# Side-chain substitutions in a minibinder against a 2Fe-2S ferredoxin

Our target is a 2Fe-2S ferredoxin sequence from Candidatus Kryptonia: MPVIDFAPLGVKIECEEGKTIFEVAKSNSIPIAESCNGDKICGHCRVQIIEGAENLSEPDFDEMKLMKEKNFSQDERLACAVKVYGDVRIKTSYW

Our starting design is an 82-residue minibinder: GRLRRQLIAFNRELLREFPELRRRMSERDAERFADRYASSSQAENVQKDLEFLQRRYAAARSRAEAREAARGFVEMQRIQLQ

The predicted pose of the binder on its target:
């Protein structure tokens, strides 16, 4: 099972393949900034991928459009859109 | 409601303890956040976030750890207000 490492928190969570980072974080009471409840509108659920980007889903058109509009760095993803298929380490600007 | 008051009170405590954070989020901004999110469909999420950060703040073993927990909570609210 994939493991998401919330690196600054020292927390590792196992999840089923194909879950979004947002779903896993919220199910485990880990704060993720958002104002749209994960509906891919606000762009607030920005996360930085430290390791394991190759284990994540490719961005679709909607994710790429929002990331461009909100000036995401090349190592950042939209947590409510990105699906996890292998181990990954992440951080945010607030944890 | 109770969540709104708790949120405003906790933010005031953080800004009193770490005044430099006022440059990131004023007390007025803290009230705006509480008004917008504490009685909305997102109130349960806001309550969970508050409880998480309160636990981190209470568990801090140094002033530096407490400041980082406070900074993180302030930054998350700033992002959500955008």
């Amino acid at each position: 099972m994939p493991v998401i490492d919330f690196a600054p928190l020292g927390v590792k969570i196992e999840c089923e393949e194909g879950k979004t980072i947002f779903e896993v974080a919220k199910s485990n009471s880990i704060p993720i900034a958002e104002s749209c409840n994960g509906d891919k509108i606000c762009g607030h659920c920005r996360v930085q991928i430290i390791e394991g980007a190759e284990n994540l889903s490719e961005p679709d058109f909607d994710e790429m459009k929002l990331m461009k509009e909100k000036n995401f760095s090349q190592d950042e993803r939209l947590a409510c859109a990105v699906k996890v298929y292998g181990d990954v380490r992440i951080k945010t600007s607030y944890w | 409601g109770r969540l709104r008051r708790q949120l405003i009170a906790f933010n005031r405590e953080l800004l009193r303890e770490f005044p430099e954070l006022r440059r990131r989020m004023s007390e007025r901004d803290a009230e705006r956040f509480a008004d917008r999110y504490a009685s909305s469909s997102q109130a349960e999420n806001v309550q969970k976030d508050l409880e998480f950060l309160q636990r981190r703040y209470a568990a801090a073993r140094s002033r530096a750890e407490a400041r980082e927990a406070a900074r993180g909570f302030v930054e998350m609210q700033r992002i959500q207000l955008q």

The site consists mostly of target loops, including the stretch from Pro31 to Asn37, His44, and the tail from Ser93 to Trp95, with Leu9 and Lys26 contributed by helices. The starting binder meets this surface with its fourth and fifth helices.

Every structure and binding effect here is computed, not measured. Each mutant is made from the running best and compared with it.

## p.Gln42Tyr + p.Gln80Tyr

The binder with p.Gln42Tyr + p.Gln80Tyr is predicted to be comparable to the running best, our starting design. Binder positions 42 and 80, in helices 4 and 5, keep their hydrogen bonds to the backbone of target Ser35 and Glu34, respectively. The rings add packing against this loop without apparent benefit, so the glutamines stay.

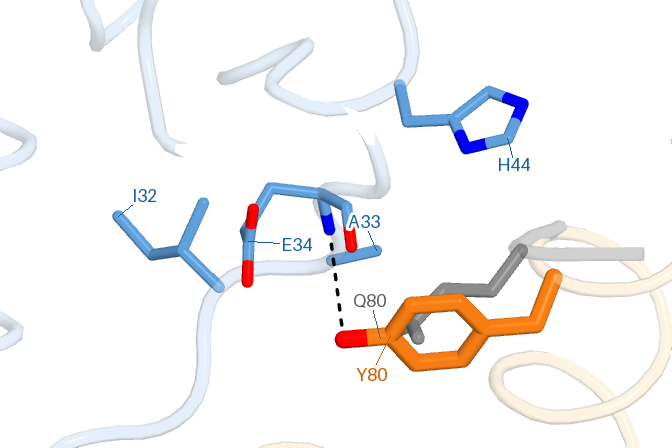
Here is p.Gln80Tyr, with the old side chain gray, the new one orange, and target Ile32, Ala33, Glu34 and His44 blue. The close-ups each come from a single predicted structure, whose polar contacts are dashed; the text follows the consensus of the predictions, so the two can differ.

## p.Arg24Glu

The way I see it, p.Arg24Glu is a predicted gain for binding. Neither side chain at this helix 2 position steadily touches the target. Elsewhere, binder Asn45 gains contact with target Lys26 and hydrogen bonds to Glu34 and Asn37, while binder Arg56 leaves target Leu9. The charge reversal may act indirectly, but the contacts do not show how. We carry Glu24 forward.

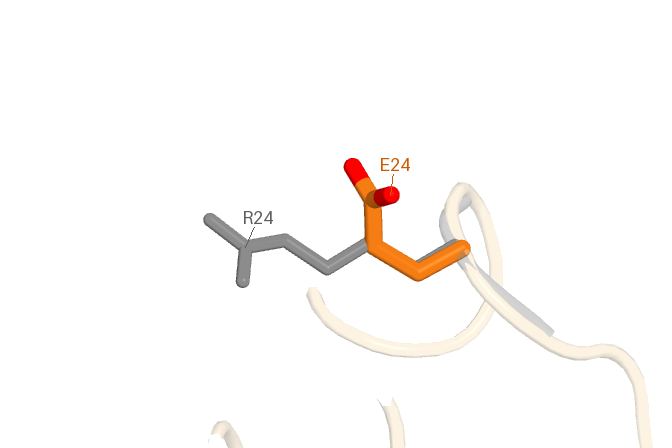
This is p.Arg24Glu, with no target residue near enough to draw.

## p.Met76Asn

The substitution p.Met76Asn yields a binder expected to grip the target far less firmly than the running best. In helix 5, methionine lies across target Pro31, Ile32, Ala33 and Tyr94. Asparagine reaches only the last two, and binder Gln80 loses its hydrogen bond to the target backbone. A polar amide probably suits this largely nonpolar patch poorly, and we leave it behind.

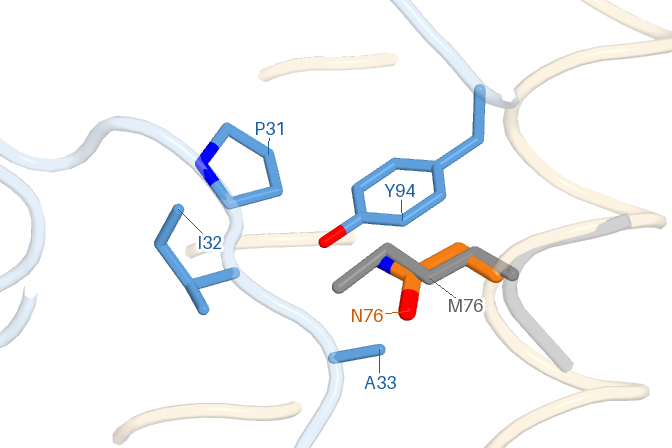
We see p.Met76Asn beside target Pro31, Ile32, Ala33 and Tyr94.

## p.Asn45Pro

For p.Asn45Pro, predicted affinity is about flat. Proline, in helix 4, gives up asparagine's hydrogen bonds and its contact with target Lys26, and merely grazes Glu34. Binder Tyr37 and Met76 lose some packing, while binder Arg56 regains target Leu9. I infer that those hydrogen bonds are dispensable, or that their loss is offset. Asn45 stays.

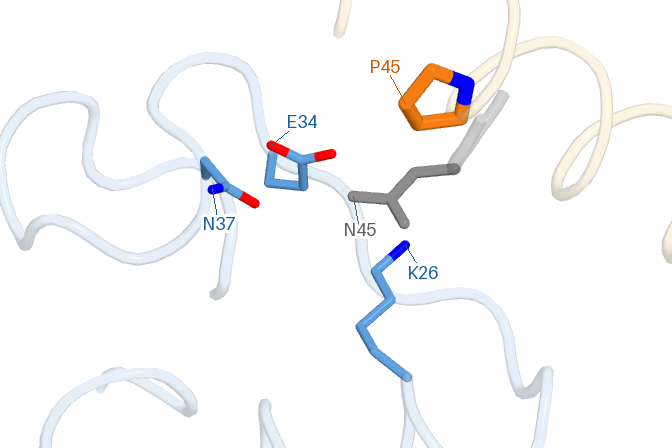
Target Lys26, Glu34 and Asn37 appear with p.Asn45Pro.

## p.Met76Thr

With p.Met76Thr, we have a much weaker predicted binder than the running best. Of methionine's target partners, threonine keeps only Ala33. It is short, polar and branched near the backbone, so it probably covers the patch badly and may suit the helix less well. We do not keep it.

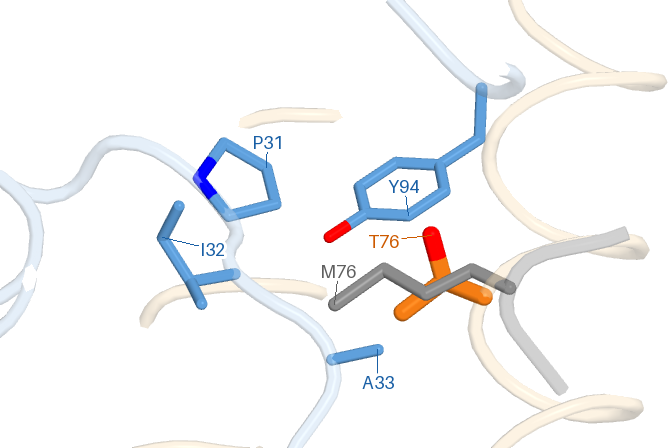
Here p.Met76Thr appears with target Pro31, Ile32, Ala33 and Tyr94.

## p.Glu75Arg

I read p.Glu75Arg as a loss for modelled binding. Both side chains extend from helix 5 to rest against target Ser93 and Tyr94, but arginine hydrogen-bonds to the serine's backbone, and binder Arg71 loses its own bond there. Binder Met76 also slips off target Ile32. Two arginines a turn apart may compete or repel each other. Glu75 stays.

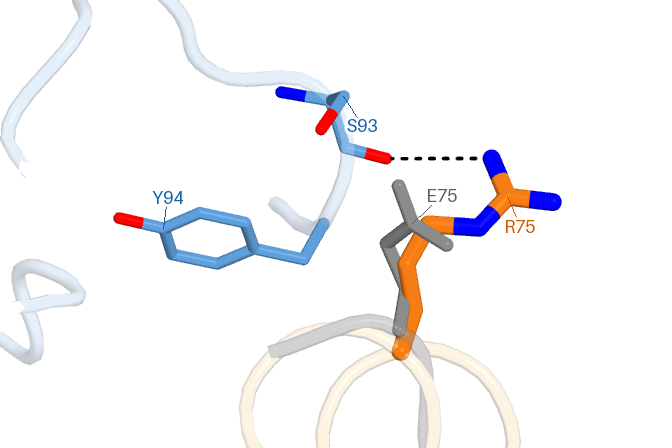
This view shows p.Glu75Arg with target Ser93 and Tyr94.

## p.Lys48Leu + p.Met76Leu

Together, p.Lys48Leu + p.Met76Leu give a binder predicted to hold the target more firmly. In helix 4, Lys48 only brushes target Lys26 and Ser29, and its replacement brushes just Ser29. Binder Leu76 keeps target Ala33 and Tyr94 but gives up Pro31 and Ile32.

Notice that asparagine keeps those same partners and fares badly, which suggests that nonpolar character matters more here than reach. Still, we cannot divide the credit between the two leucines. Both join the running best.

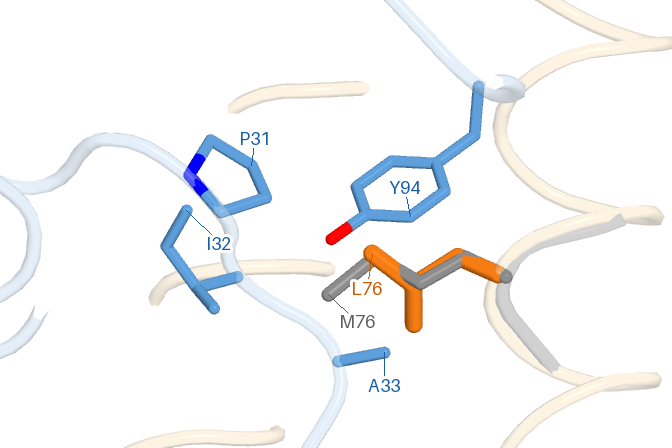
We see p.Met76Leu with target Pro31, Ile32, Ala33 and Tyr94.

## p.Leu53Tyr

With p.Leu53Tyr, computed affinity goes up. Leucine in this helix 4 position hardly reaches target Pro31. Tyrosine settles against that proline and hydrogen-bonds to the backbone of target Tyr94. A ring with a polar tip plausibly lets one residue engage both loop and tail. We carry Tyr53 forward.

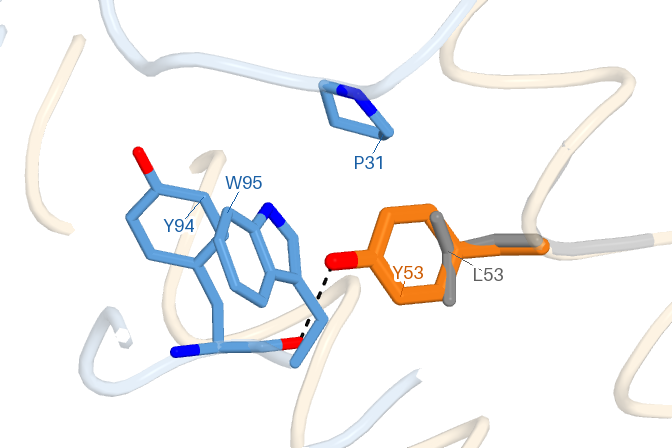
Target Pro31, Tyr94 and Trp95 accompany p.Leu53Tyr.

## p.Tyr37Trp + p.Ile79Met

The binder with p.Tyr37Trp + p.Ile79Met is predicted to be far weaker than the running best. In helix 3, tryptophan preserves tyrosine's contact with target Ser35. In helix 5, Ile79 touches target Ala33, His44 and Tyr94 and makes a backbone hydrogen bond to His44; methionine retains only Tyr94 and picks up target Arg46. Binder Gln42 and Gln80 also lose packing. I suspect position 79, though the pair does not isolate it. Neither substitution is kept.

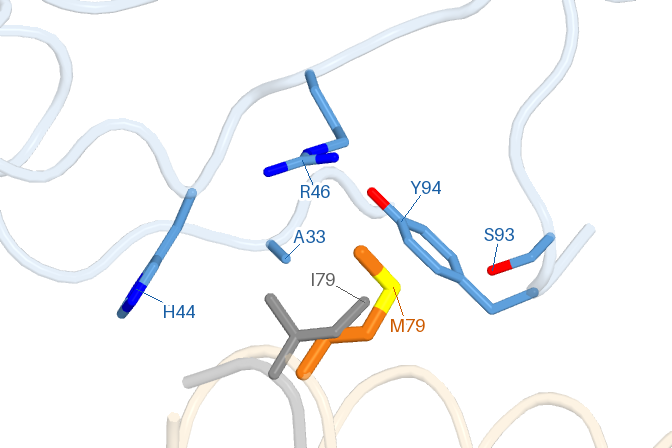
Here is p.Ile79Met with target Ala33, His44, Arg46, Ser93 and Tyr94.

## p.Gln42His + p.Ile79Arg

As I read the prediction, p.Gln42His + p.Ile79Arg is a large loss for binding. Where binder Gln42 leans on target Glu34 and Ser35, histidine hydrogen-bonds to both and reaches Cys36. Binder Arg79 keeps target Tyr94 and bonds to Ser93, but abandons Ala33 and His44 and brings its positive charge near target Arg46. Repulsion and lost packing may outweigh the new bonds, although either substitution could contribute. We keep neither.

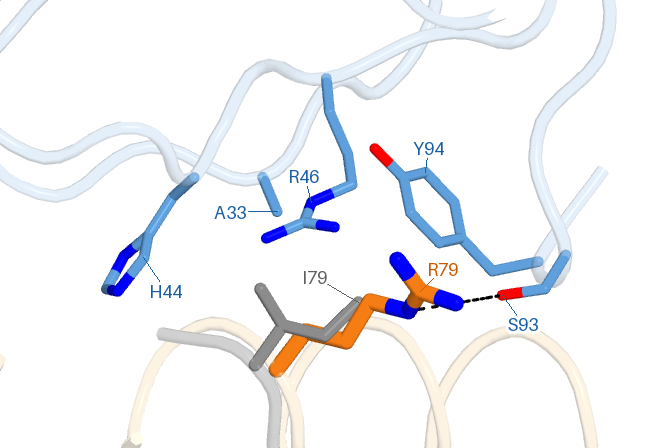
This is p.Ile79Arg alongside target Ala33, His44, Arg46, Ser93 and Tyr94.

## p.Leu76Glu

The mutant p.Leu76Glu is expected to grip far less firmly than the running best. Leucine sits against target Ala33 and Tyr94, whereas the glutamate mutant cannot be placed reliably, so its contacts are unknown. Burying a charge on that patch would probably be costly. Leu76 stays.

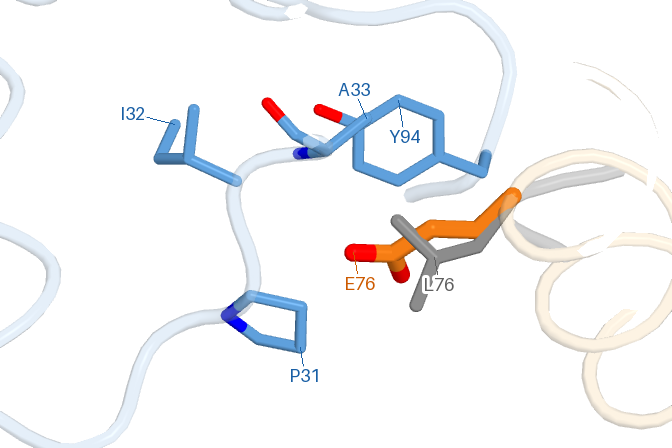
The p.Leu76Glu mutant is overlaid on the earlier design's pose, beside target Pro31, Ile32, Ala33 and Tyr94.

## p.Gly72Lys

For p.Gly72Lys, predicted affinity goes down. Glycine in helix 5 scarcely meets target Tyr94, while lysine lies against Tyr94 and Trp95 and hydrogen-bonds to the latter's backbone. Binder Ser41 gains a bond to target Asn37, and binder Gln42 loses contact with target Glu34. These mostly added contacts do not explain the decline. Gly72 stays.

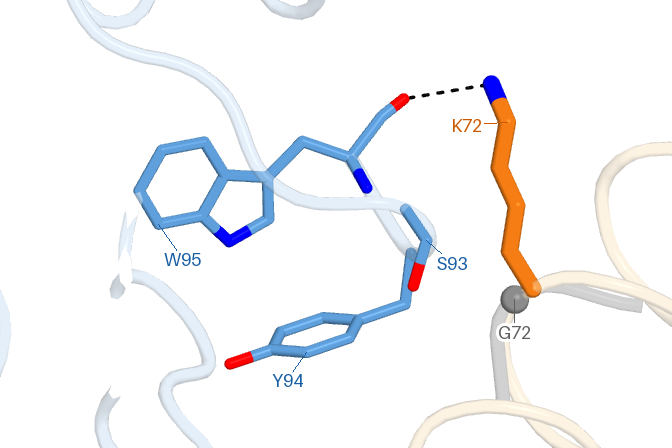
We see p.Gly72Lys near target Ser93, Tyr94 and Trp95.

## p.Tyr53His

With p.Tyr53His, the modelled binder is much weaker than the running best. Histidine still rests on target Pro31, but the hydrogen bond to the backbone of target Tyr94 disappears. The shorter side chain presumably cannot span that gap, so we retain Tyr53.

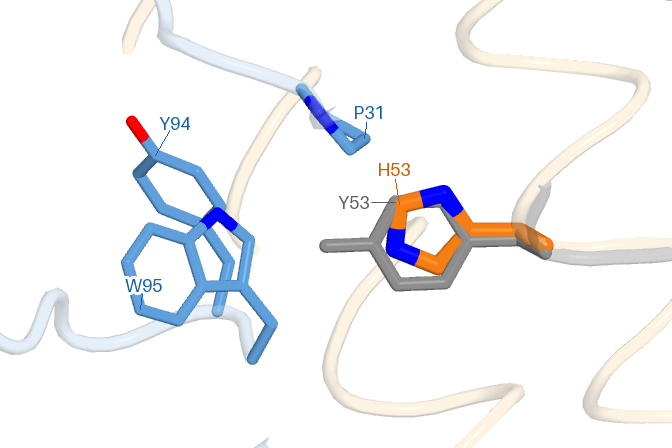
Here p.Tyr53His appears with target Pro31, Tyr94 and Trp95.

## p.Tyr37Val + p.Gln82Leu

To my eye, p.Tyr37Val + p.Gln82Leu is a predicted loss for binding. The small valine loses tyrosine's contact with target Ser35, although binder Gln42 gains a bond to the backbone of target Glu34. At the binder's end, both glutamine and leucine only skim target His44. Losing the ring is a plausible cause, but not an isolated one. Neither substitution goes forward.

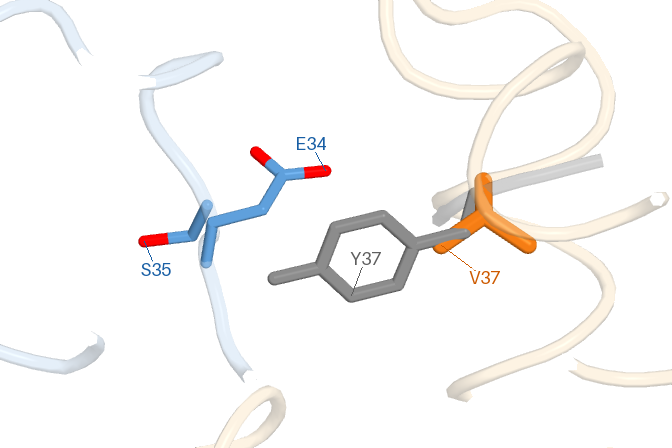
Target Glu34 and Ser35 are drawn with p.Tyr37Val.

## p.Phe52Met

The substitution p.Phe52Met yields a far looser predicted grip. From helix 4, phenylalanine bridges target Leu9 and Pro31, while methionine touches only Pro31. Being nonpolar is apparently not enough, and the broad, rigid ring may be what spans the two. We do not keep methionine.

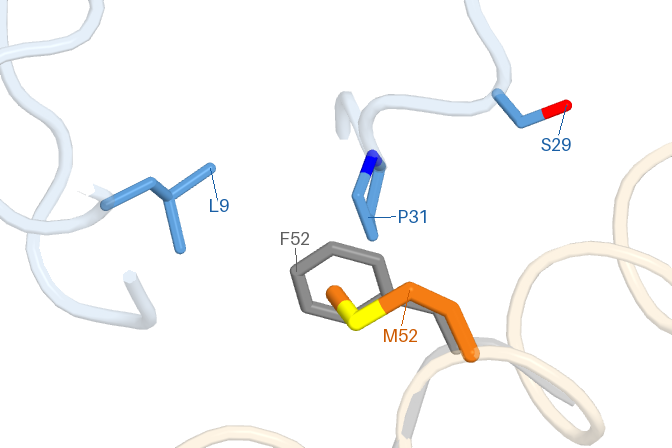
This is p.Phe52Met with target Leu9, Ser29 and Pro31.

## p.Phe52Thr

With p.Phe52Thr, computed affinity falls sharply. Again target Pro31 remains in contact and Leu9 is lost, consistent with a small, polar side chain failing to cover what the ring covers. Phe52 stays.

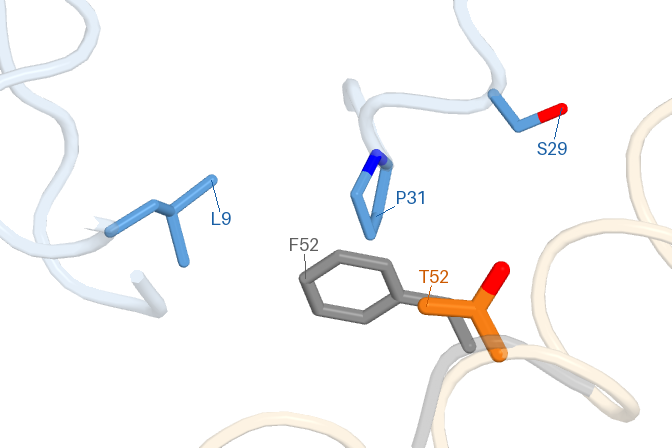
Here is p.Phe52Thr with target Leu9, Ser29 and Pro31.

## What this target asks of a binder

The overall best carries p.Arg24Glu + p.Lys48Leu + p.Leu53Tyr + p.Met76Leu. It is predicted to bind far better than the start, with a confidently modelled interface.

Its sequence is: GRLRRQLIAFNRELLREFPELRREMSERDAERFADRYASSSQAENVQLDLEFYQRRYAAARSRAEAREAARGFVELQRIQLQ

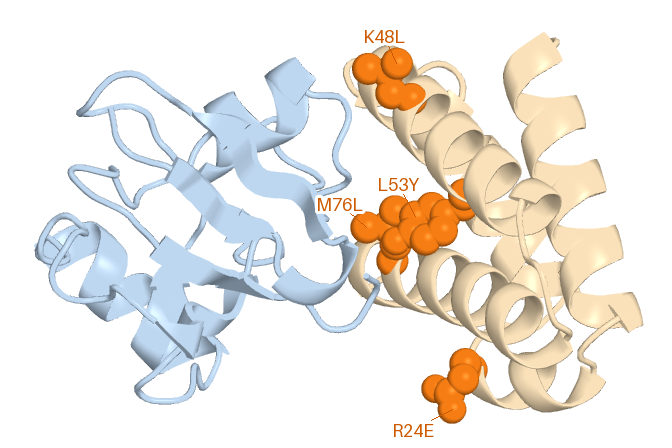
The whole final complex shows the target pale blue, the binder pale orange, and side chains that differ from the start as orange spheres.

The predictions favor a nonpolar center built from binder helices 4 and 5. Position 52 suits a phenylalanine spanning target Leu9 and Pro31, and position 53 a tyrosine linking Pro31 to the backbone of target Tyr94. Position 76 suits leucine or methionine against target Ala33 and Tyr94. Isoleucine at 79, beside target His44, and tyrosine at 37, against target Ser35, also look preferable, though that evidence comes from paired substitutions.

Around this center, the favored binder keeps Gly72 small and has Arg71 and Glu75 bonding to target Ser93. It also carries Glu24, whose benefit seems indirect, and Leu48, whose separate contribution is unknown.

The predictions argue against polar or charged residues at binder position 76, smaller side chains at 52 or 53, and lysine at 72 or arginine at 75. Positive charge at 79, near target Arg46, is probably best avoided too. Extra contacts alone do not reliably improve predicted binding, so the safer course is to preserve the fit of that nonpolar center.